# A nanobody against a helix-turn-helix regulator

The target is a helix-turn-helix transcriptional regulator from Lactobacillaceae.

Target sequence: MGISEKIKQCRKQKNLTQKDLADELHLSRKTISGWENGRGYPDIKSITQLSDIFGISVDDLLRDDNLLEHYADQDKRSLLANKIAQLHII

Starting nanobody, numbered sequentially rather than by an antibody scheme: QVKLEESGGGLVQAGGSLRLSCAASGSTSSIFSMGWFRQAPGKEREFVADILWSDDTTYYADSVKGRFTIYRDNYKNTVYLQMNSLKPEDTAVYYCNAFLTAPAKRYWGQGTQVTVSS

A model of the two together, with the target as the first chain:
């Protein structure tokens, strides 16, 4: 899943319109629509703001991966980490 | 669940100055930005100024650039709008607002009246 689909998915998950997001970033709605449709790429400042607004790491936002597969992998890693923590008494 | 309290509005002659204050209380840990909108009678609410909490980057409407300054107190969740060289066209109700990230939502104050007489 590329950044265009991630921006759209995360925005919708947060119940934000394109205009809402544009207003918070001080950009045009057309710019947001462009990003979501593969017409342009967010600058570094916008990426950090999107990370903050969406509650997703910059790394997760930028990686070209399947967001659903990413969450499944995180669940597997979380289960393993919990099992390791249970075995490792500090 | 943020509560915003504005103060500092009033009546001032053209060319005068006012400073608005807005204090945020409640669940303030996810503030992304705070700022000001204004609404004159019979007009739509319009953006005035905004400040980002992360790095204090500021934004202004073209109509207020060079006359208004937004800033915040790093030790309080309080934003200020210094309004200089006021014009009758600045007459409006000024609304403080905050955008939070958890949940992603904009919160509004009750508004404070600013009236600039000629």

All structures and outcomes here are computational predictions, not measurements.

## CDR2 near the target's Lys45

We begin with Leu52Lys + Asp55Thr in the binder's CDR2. Leu52 grazes the target's Lys45 and Gln49, while Asp55 just reaches Lys45. The variant is predicted to perform on par with its parent, the best design so far, which we keep. Lys52 forms a salt bridge and a backbone hydrogen bond with the target's Glu24, which the binder's Phe32 now also contacts, and Thr55 makes no lasting contact. However, the binder's Asp50 stops packing against target His26, and its Thr57 loses a hydrogen bond to Lys45. Gains and losses plausibly cancel.

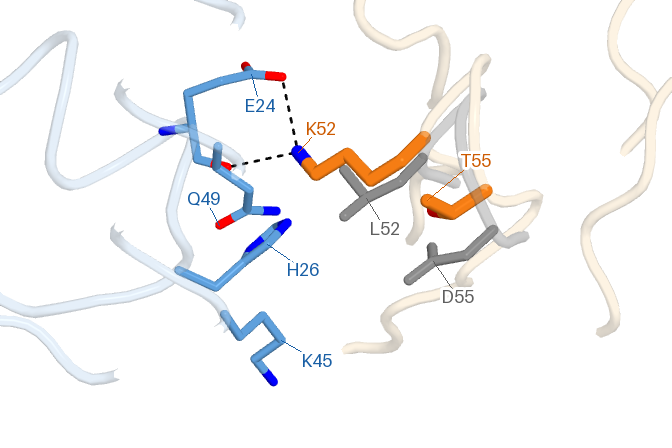
Leu52Lys + Asp55Thr near Glu24, His26, Lys45 and Gln49, with old side chains in gray, new ones in orange and target residues in blue. Only one of the repeated predictions is pictured each time, with dashes for its possible hydrogen bonds; the text goes by what most predictions agree on, which may be fewer bonds.

## CDR3 and the aromatic contacts

Next comes Thr101Trp + Arg106Lys, both in CDR3. Thr101 rests against the target's Ile53, and Arg106 forms a salt bridge with its Glu24. The modelled interaction loses a great deal of strength against the parent. No reliable bound arrangement emerges, so there are no new contacts to interpret. Tryptophan may be too bulky, or lysine may not reproduce arginine's reach and geometry.

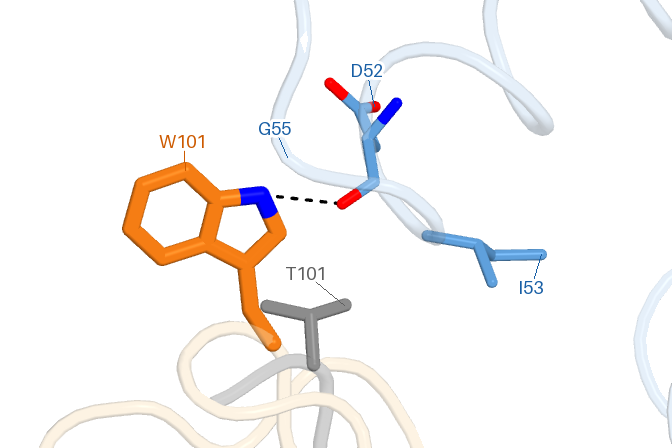
Thr101Trp beside the target's Asp52, Ile53 and Gly55.

Arg106Asn changes only the binder's salt-bridge partner for target Glu24. With it introduced, predicted affinity falls sharply, and the model cannot place the binder with confidence. Asparagine is short and neutral, so this single mutation suggests that the complex depends on a long, positive side chain reaching Glu24.

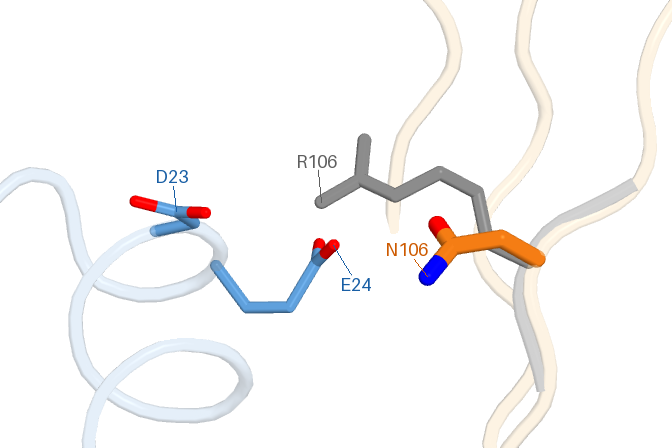
Arg106Asn, laid onto the parent's pose, near the target's Asp23 and Glu24.

Consider Tyr59Lys + Thr101Lys. In CDR2, Tyr59 lies against the target's His26, while Thr101 meets its Ile53. The pair is expected to hurt binding badly, and the docking becomes uncertain. Losing an aromatic face beside histidine could be responsible, as could putting a charge against hydrophobic isoleucine.

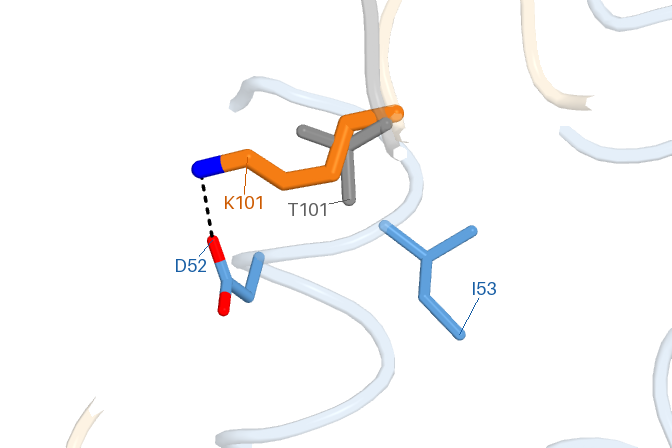
Thr101Lys beside the target's Asp52 and Ile53.

Phe99Tyr adds a hydroxyl to a CDR3 ring that nestles among the target's Leu16, Glu24 and Ile53. In the prediction, it makes for a far worse binder, with no dependable placement. The site is largely hydrophobic, and it probably offers the hydroxyl neither room nor a well-placed hydrogen-bond partner. Even a conservative mutation can be costly in close packing.

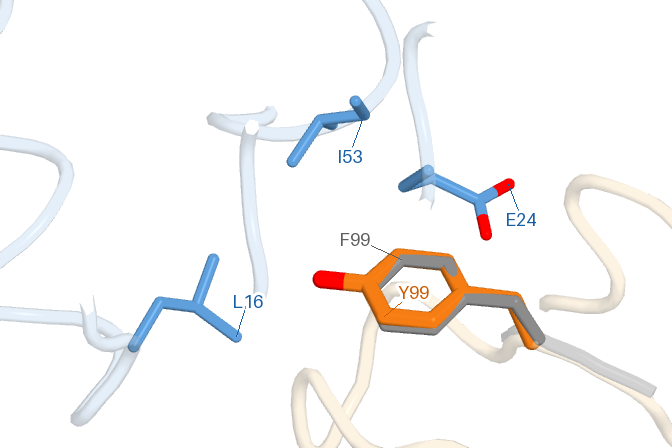
Phe99Tyr among the target's Leu16, Glu24 and Ile53.

The next step is Phe32Tyr + Tyr59Asp. Phe32, in CDR1, covers the target's Gln49, Asp52 and Ile53, and Tyr59 contacts its His26. The computed verdict on binding: much worsened. Without a trustworthy complex, we can only suppose that the added hydroxyl crowds the target helix, that aspartate cannot replace the ring at His26, or both.

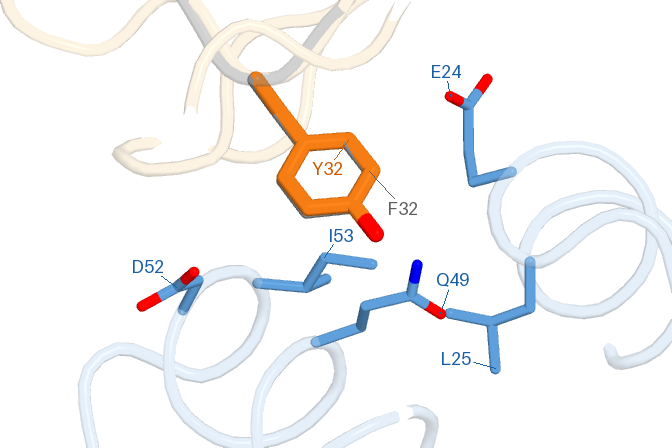
Phe32Tyr, laid onto the parent's pose, with the target's Glu24, Leu25, Gln49, Asp52 and Ile53.

Ala104Phe enlarges a CDR3 residue whose methyl group sits against the target's Lys14 and Leu16. This variant is predicted to perform far worse than the parent, and it finds no convincing binding position. Alanine is already in contact, so a phenyl ring likely has nowhere to go without displacing the loop.

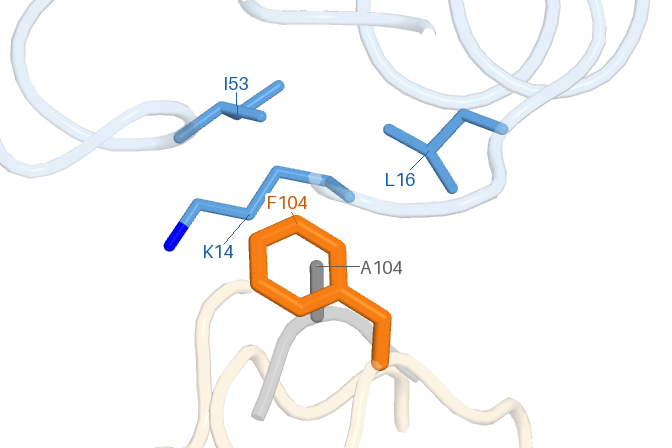
Ala104Phe near the target's Lys14, Leu16 and Ile53.

Thr101Leu + Ala104Thr alters the binder's contact with target Ile53 together with its contact with Lys14 and Leu16. The predicted interaction loses much of its strength, again leaving the arrangement unresolved. A branched threonine could crowd the same tight spot as phenylalanine did, although Leu101 may share the blame.

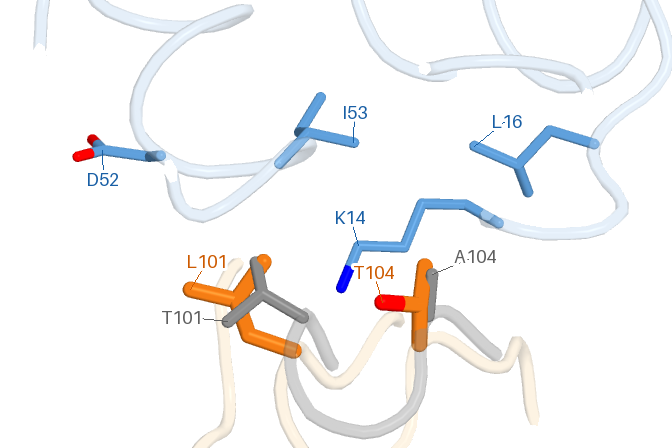
Thr101Leu + Ala104Thr with the target's Lys14, Leu16, Asp52 and Ile53.

## The helix bearing the target's Asp52

Ser54Arg changes a CDR2 residue that has no consistent contact with the target. With this mutation, predicted affinity rises, and the variant becomes the parent. Arg54 lies against the target's Asp52 and forms a salt bridge with it. Elsewhere, binder Leu52 settles against target Gln49 and the backbone of binder Thr101 hydrogen-bonds to target Lys14, while Thr57 loses its hydrogen bond to target Lys45. The likely benefit is that arginine reaches a complementary charge without replacing a side chain the interface already uses.

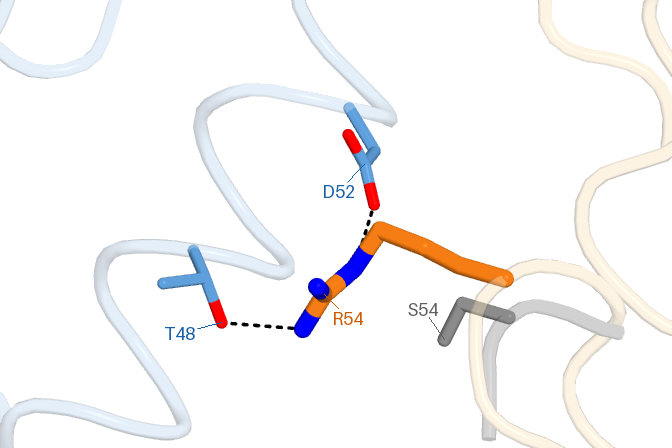
Ser54Arg near the target's Thr48 and Asp52.

Now take Phe32Asp + Thr57Gln. Phe32 lies across the target's Gln49, Asp52 and Ile53, whereas Thr57 only brushes its Lys45 in this parent. The pair is expected to hurt binding severely, and no credible complex is found. Asp32 is the natural suspect, since it removes a hydrophobic ring and brings negative charge near the target's acidic residues, but this step does not isolate it.

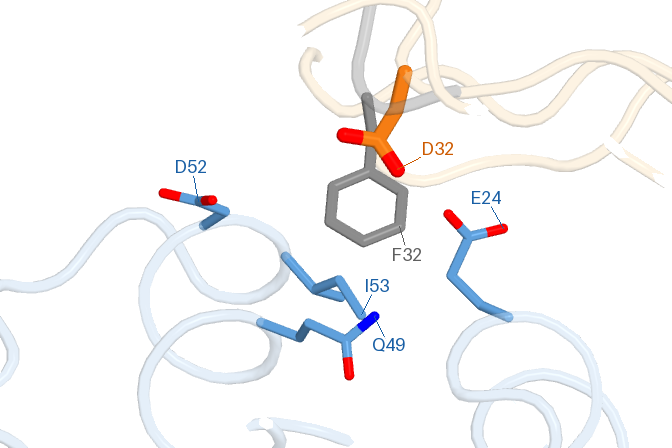
Phe32Asp with the target's Glu24, Gln49, Asp52 and Ile53.

## The tip of CDR3

Ala102Ser + Pro103Asp replaces CDR3 residues that make no persistent contact with the target. It makes for a better predicted binder and is carried forward as the parent. Neither new residue engages the target steadily. The binder's Thr57 regains its packing and hydrogen bond with target Lys45, while the Thr101 backbone lets go of target Lys14. The contacts do not explain this gain well, though removing a proline may let the loop settle differently.

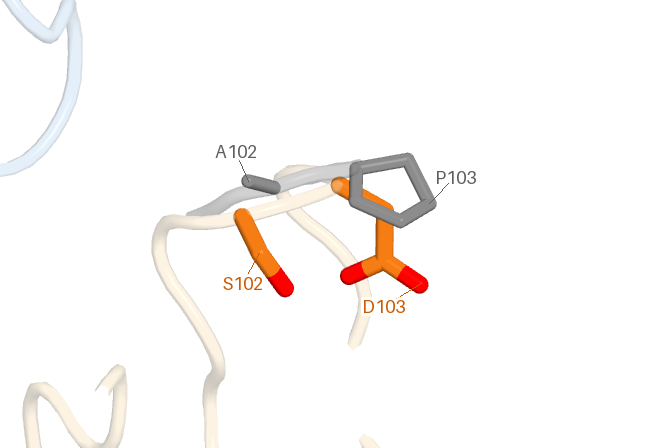
Ala102Ser + Pro103Asp, with no target residue close enough to be drawn.

## Around the target's Glu24

In Ser33Tyr + Phe99Tyr, CDR1's Ser33 is only marginally in touch with the target's Glu24, while Phe99 fits among its Leu16, Glu24 and Ile53. The predicted verdict on binding: much worsened, with the binder's position left in doubt. Phe99Tyr was damaging by itself on an earlier parent, so we learn little about Tyr33.

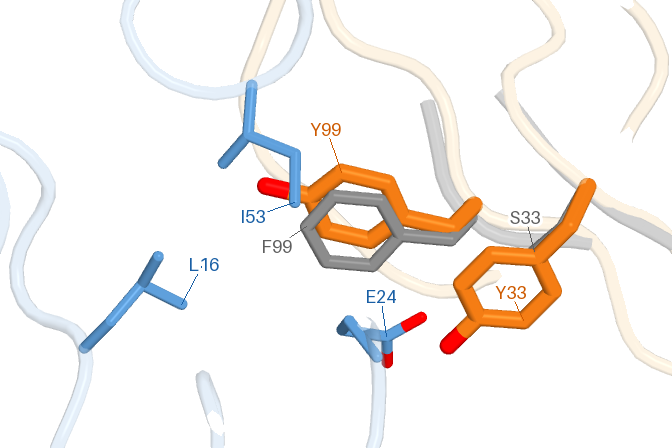
Ser33Tyr + Phe99Tyr, laid onto the parent's pose, with the target's Leu16, Glu24 and Ile53.

Asp55Leu + Phe99Ile changes a residue at the fringe of target Lys45, along with the ring that meets target Leu16, Glu24 and Ile53. The variant is predicted to perform far worse than the parent and yields no reliable docking. Isoleucine is hydrophobic but lacks a flat ring. Together with the tyrosine result, this suggests that shape matters at position 99, although Leu55 may contribute.

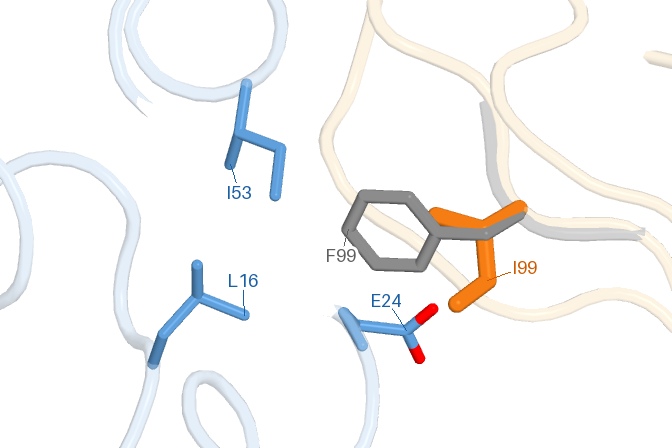
Phe99Ile, laid onto the parent's pose, among the target's Leu16, Glu24 and Ile53.

## CDR2 along the target's His26, Lys45 and Asp52

We turn to Leu52Met + Thr57Asp. The binder's Leu52 rests on target Gln49, and Thr57 both contacts and hydrogen-bonds to target Lys45. The modelled interaction gains strength, and this variant becomes the parent. Asp57 keeps the packing and forms a salt bridge with Lys45, to which the binder's Tyr59 now hydrogen-bonds. Met52 only skims the target's Glu24, His26 and Gln49, and Phe99 loses contact with target Leu16. Charge pairing at Lys45 is the likeliest explanation, but neither mutation is tested alone.

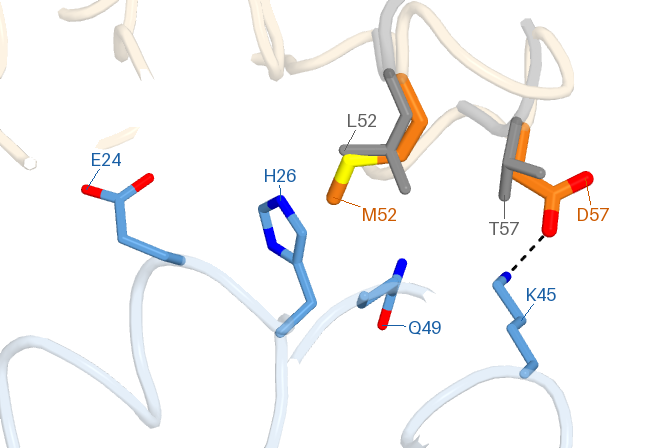
Leu52Met + Thr57Asp with the target's Glu24, His26, Lys45 and Gln49.

Arg54Asn + Thr101Ile involves the target's Asp52 on both counts: Arg54 forms a salt bridge with it, and Thr101 leans on it in this parent. With the pair introduced, predicted affinity falls. Asn54 makes no stable contact, while Ile101 touches both Asp52 and Ile53. The extra packing apparently fails to repay the lost salt bridge, which fits the earlier benefit of Ser54Arg.

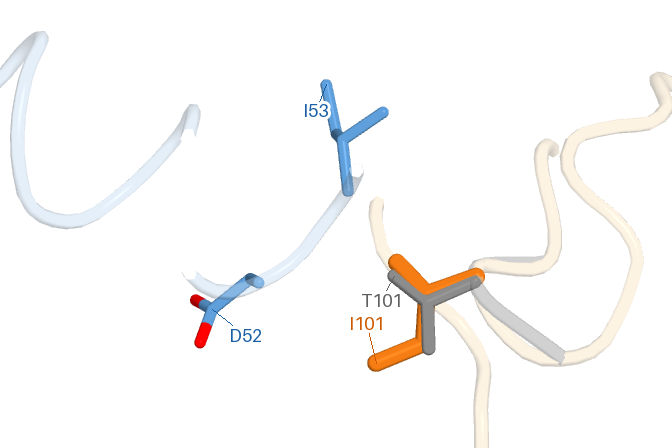
Thr101Ile beside the target's Asp52 and Ile53.

Next, consider Met52Leu + Asp55Gly. Met52 lightly touches the target's Glu24, His26 and Gln49, and Asp55 sits at the edge of its Lys45. The pair is expected to hurt binding. Leu52 returns to Gln49, and Gly55 has no lasting contact. The binder's Phe99 recovers target Leu16, and the Thr101 backbone again bonds to target Lys14. Yet Thr101 leaves target Asp52, and Tyr59 loses its hydrogen bond to Lys45. Weaker support around Lys45, or a more flexible loop, may outweigh the recovered contacts.

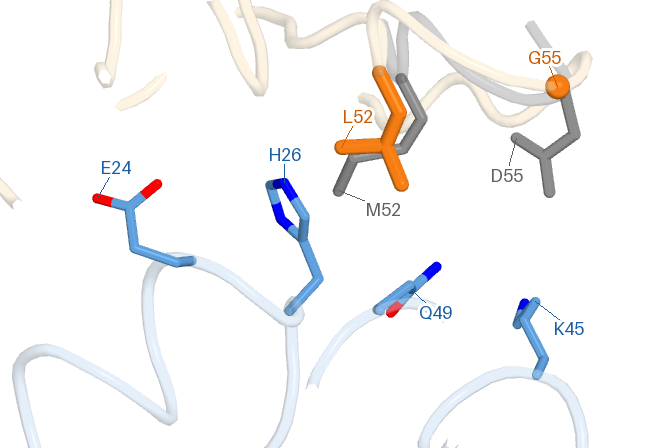
Met52Leu + Asp55Gly with the target's Glu24, His26, Lys45 and Gln49.

Tyr59Asn + Arg106Val replaces the tyrosine that lies on target His26 and hydrogen-bonds to Lys45, plus the arginine paired with target Glu24. It makes for a far worse predicted binder, whose placement is uncertain. Valine cannot form the salt bridge and asparagine has no ring, so either loss could be enough.

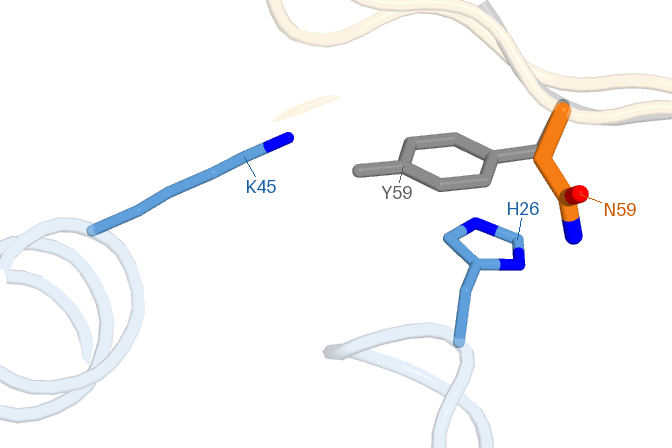
Tyr59Asn, laid onto the parent's pose, near the target's His26 and Lys45.

Tyr59Trp + Arg106Asn again changes the binder's contacts with the target's His26 and Lys45 and its salt bridge to Glu24. The computed verdict on binding: much worsened, without a well-defined complex. Arg106Asn alone had a similar effect earlier, so we cannot tell whether tryptophan would suit position 59.

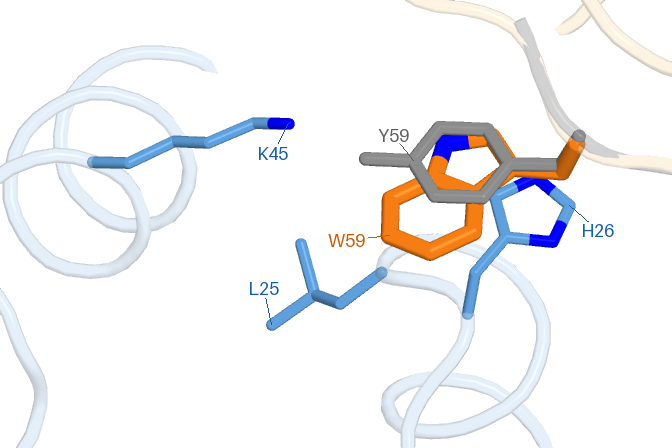
Tyr59Trp, laid onto the parent's pose, near the target's Leu25, His26 and Lys45.

## What this target wants from a binder

The best design carries Leu52Met + Ser54Arg + Thr57Asp + Ala102Ser + Pro103Asp. It is predicted to bind far better than the starting nanobody, through a confidently modelled interface.

Final sequence: QVKLEESGGGLVQAGGSLRLSCAASGSTSSIFSMGWFRQAPGKEREFVADIMWRDDDTYYADSVKGRFTIYRDNYKNTVYLQMNSLKPEDTAVYYCNAFLTSDAKRYWGQGTQVTVSS

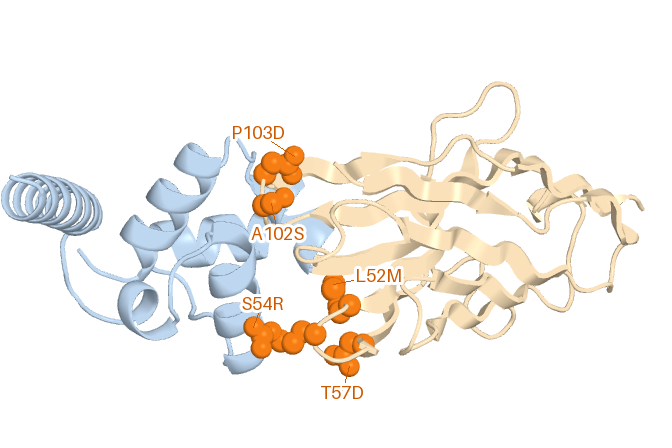
The final complex, with the target in pale blue, the binder in pale orange and side chains that differ from the start as orange spheres.

The predictions favor complementary charges around a closely fitted hydrophobic center. On the binder, that means arginine at 106 for the target's Glu24, arginine at 54 for its Asp52, and aspartate at 57 for its Lys45. Single mutations support both arginines, while the evidence for Asp57 comes paired with Met52.

At the center, the models favor the binder's Phe32 and Phe99 against the target's Ile53 and Glu24, a small Ala104 against its Lys14 and Leu16, and a compact Thr101 beside its Asp52. The target's His26 is held by the binder's framework Phe47, by Asp50, which hydrogen-bonds to it, and by Tyr59, which also reaches Lys45. Phe47 and Asp50 are never varied, and positions 32, 59 and 101 change only in pairs, so their requirements are less certain.

The predictions argue most directly against a hydroxyl on the ring at 99, bulk at 104, and loss of the arginine at 106. They favor preserving that close fit while adding charge partners from CDR2 and exploring positions with little direct contact, such as the tip of CDR3.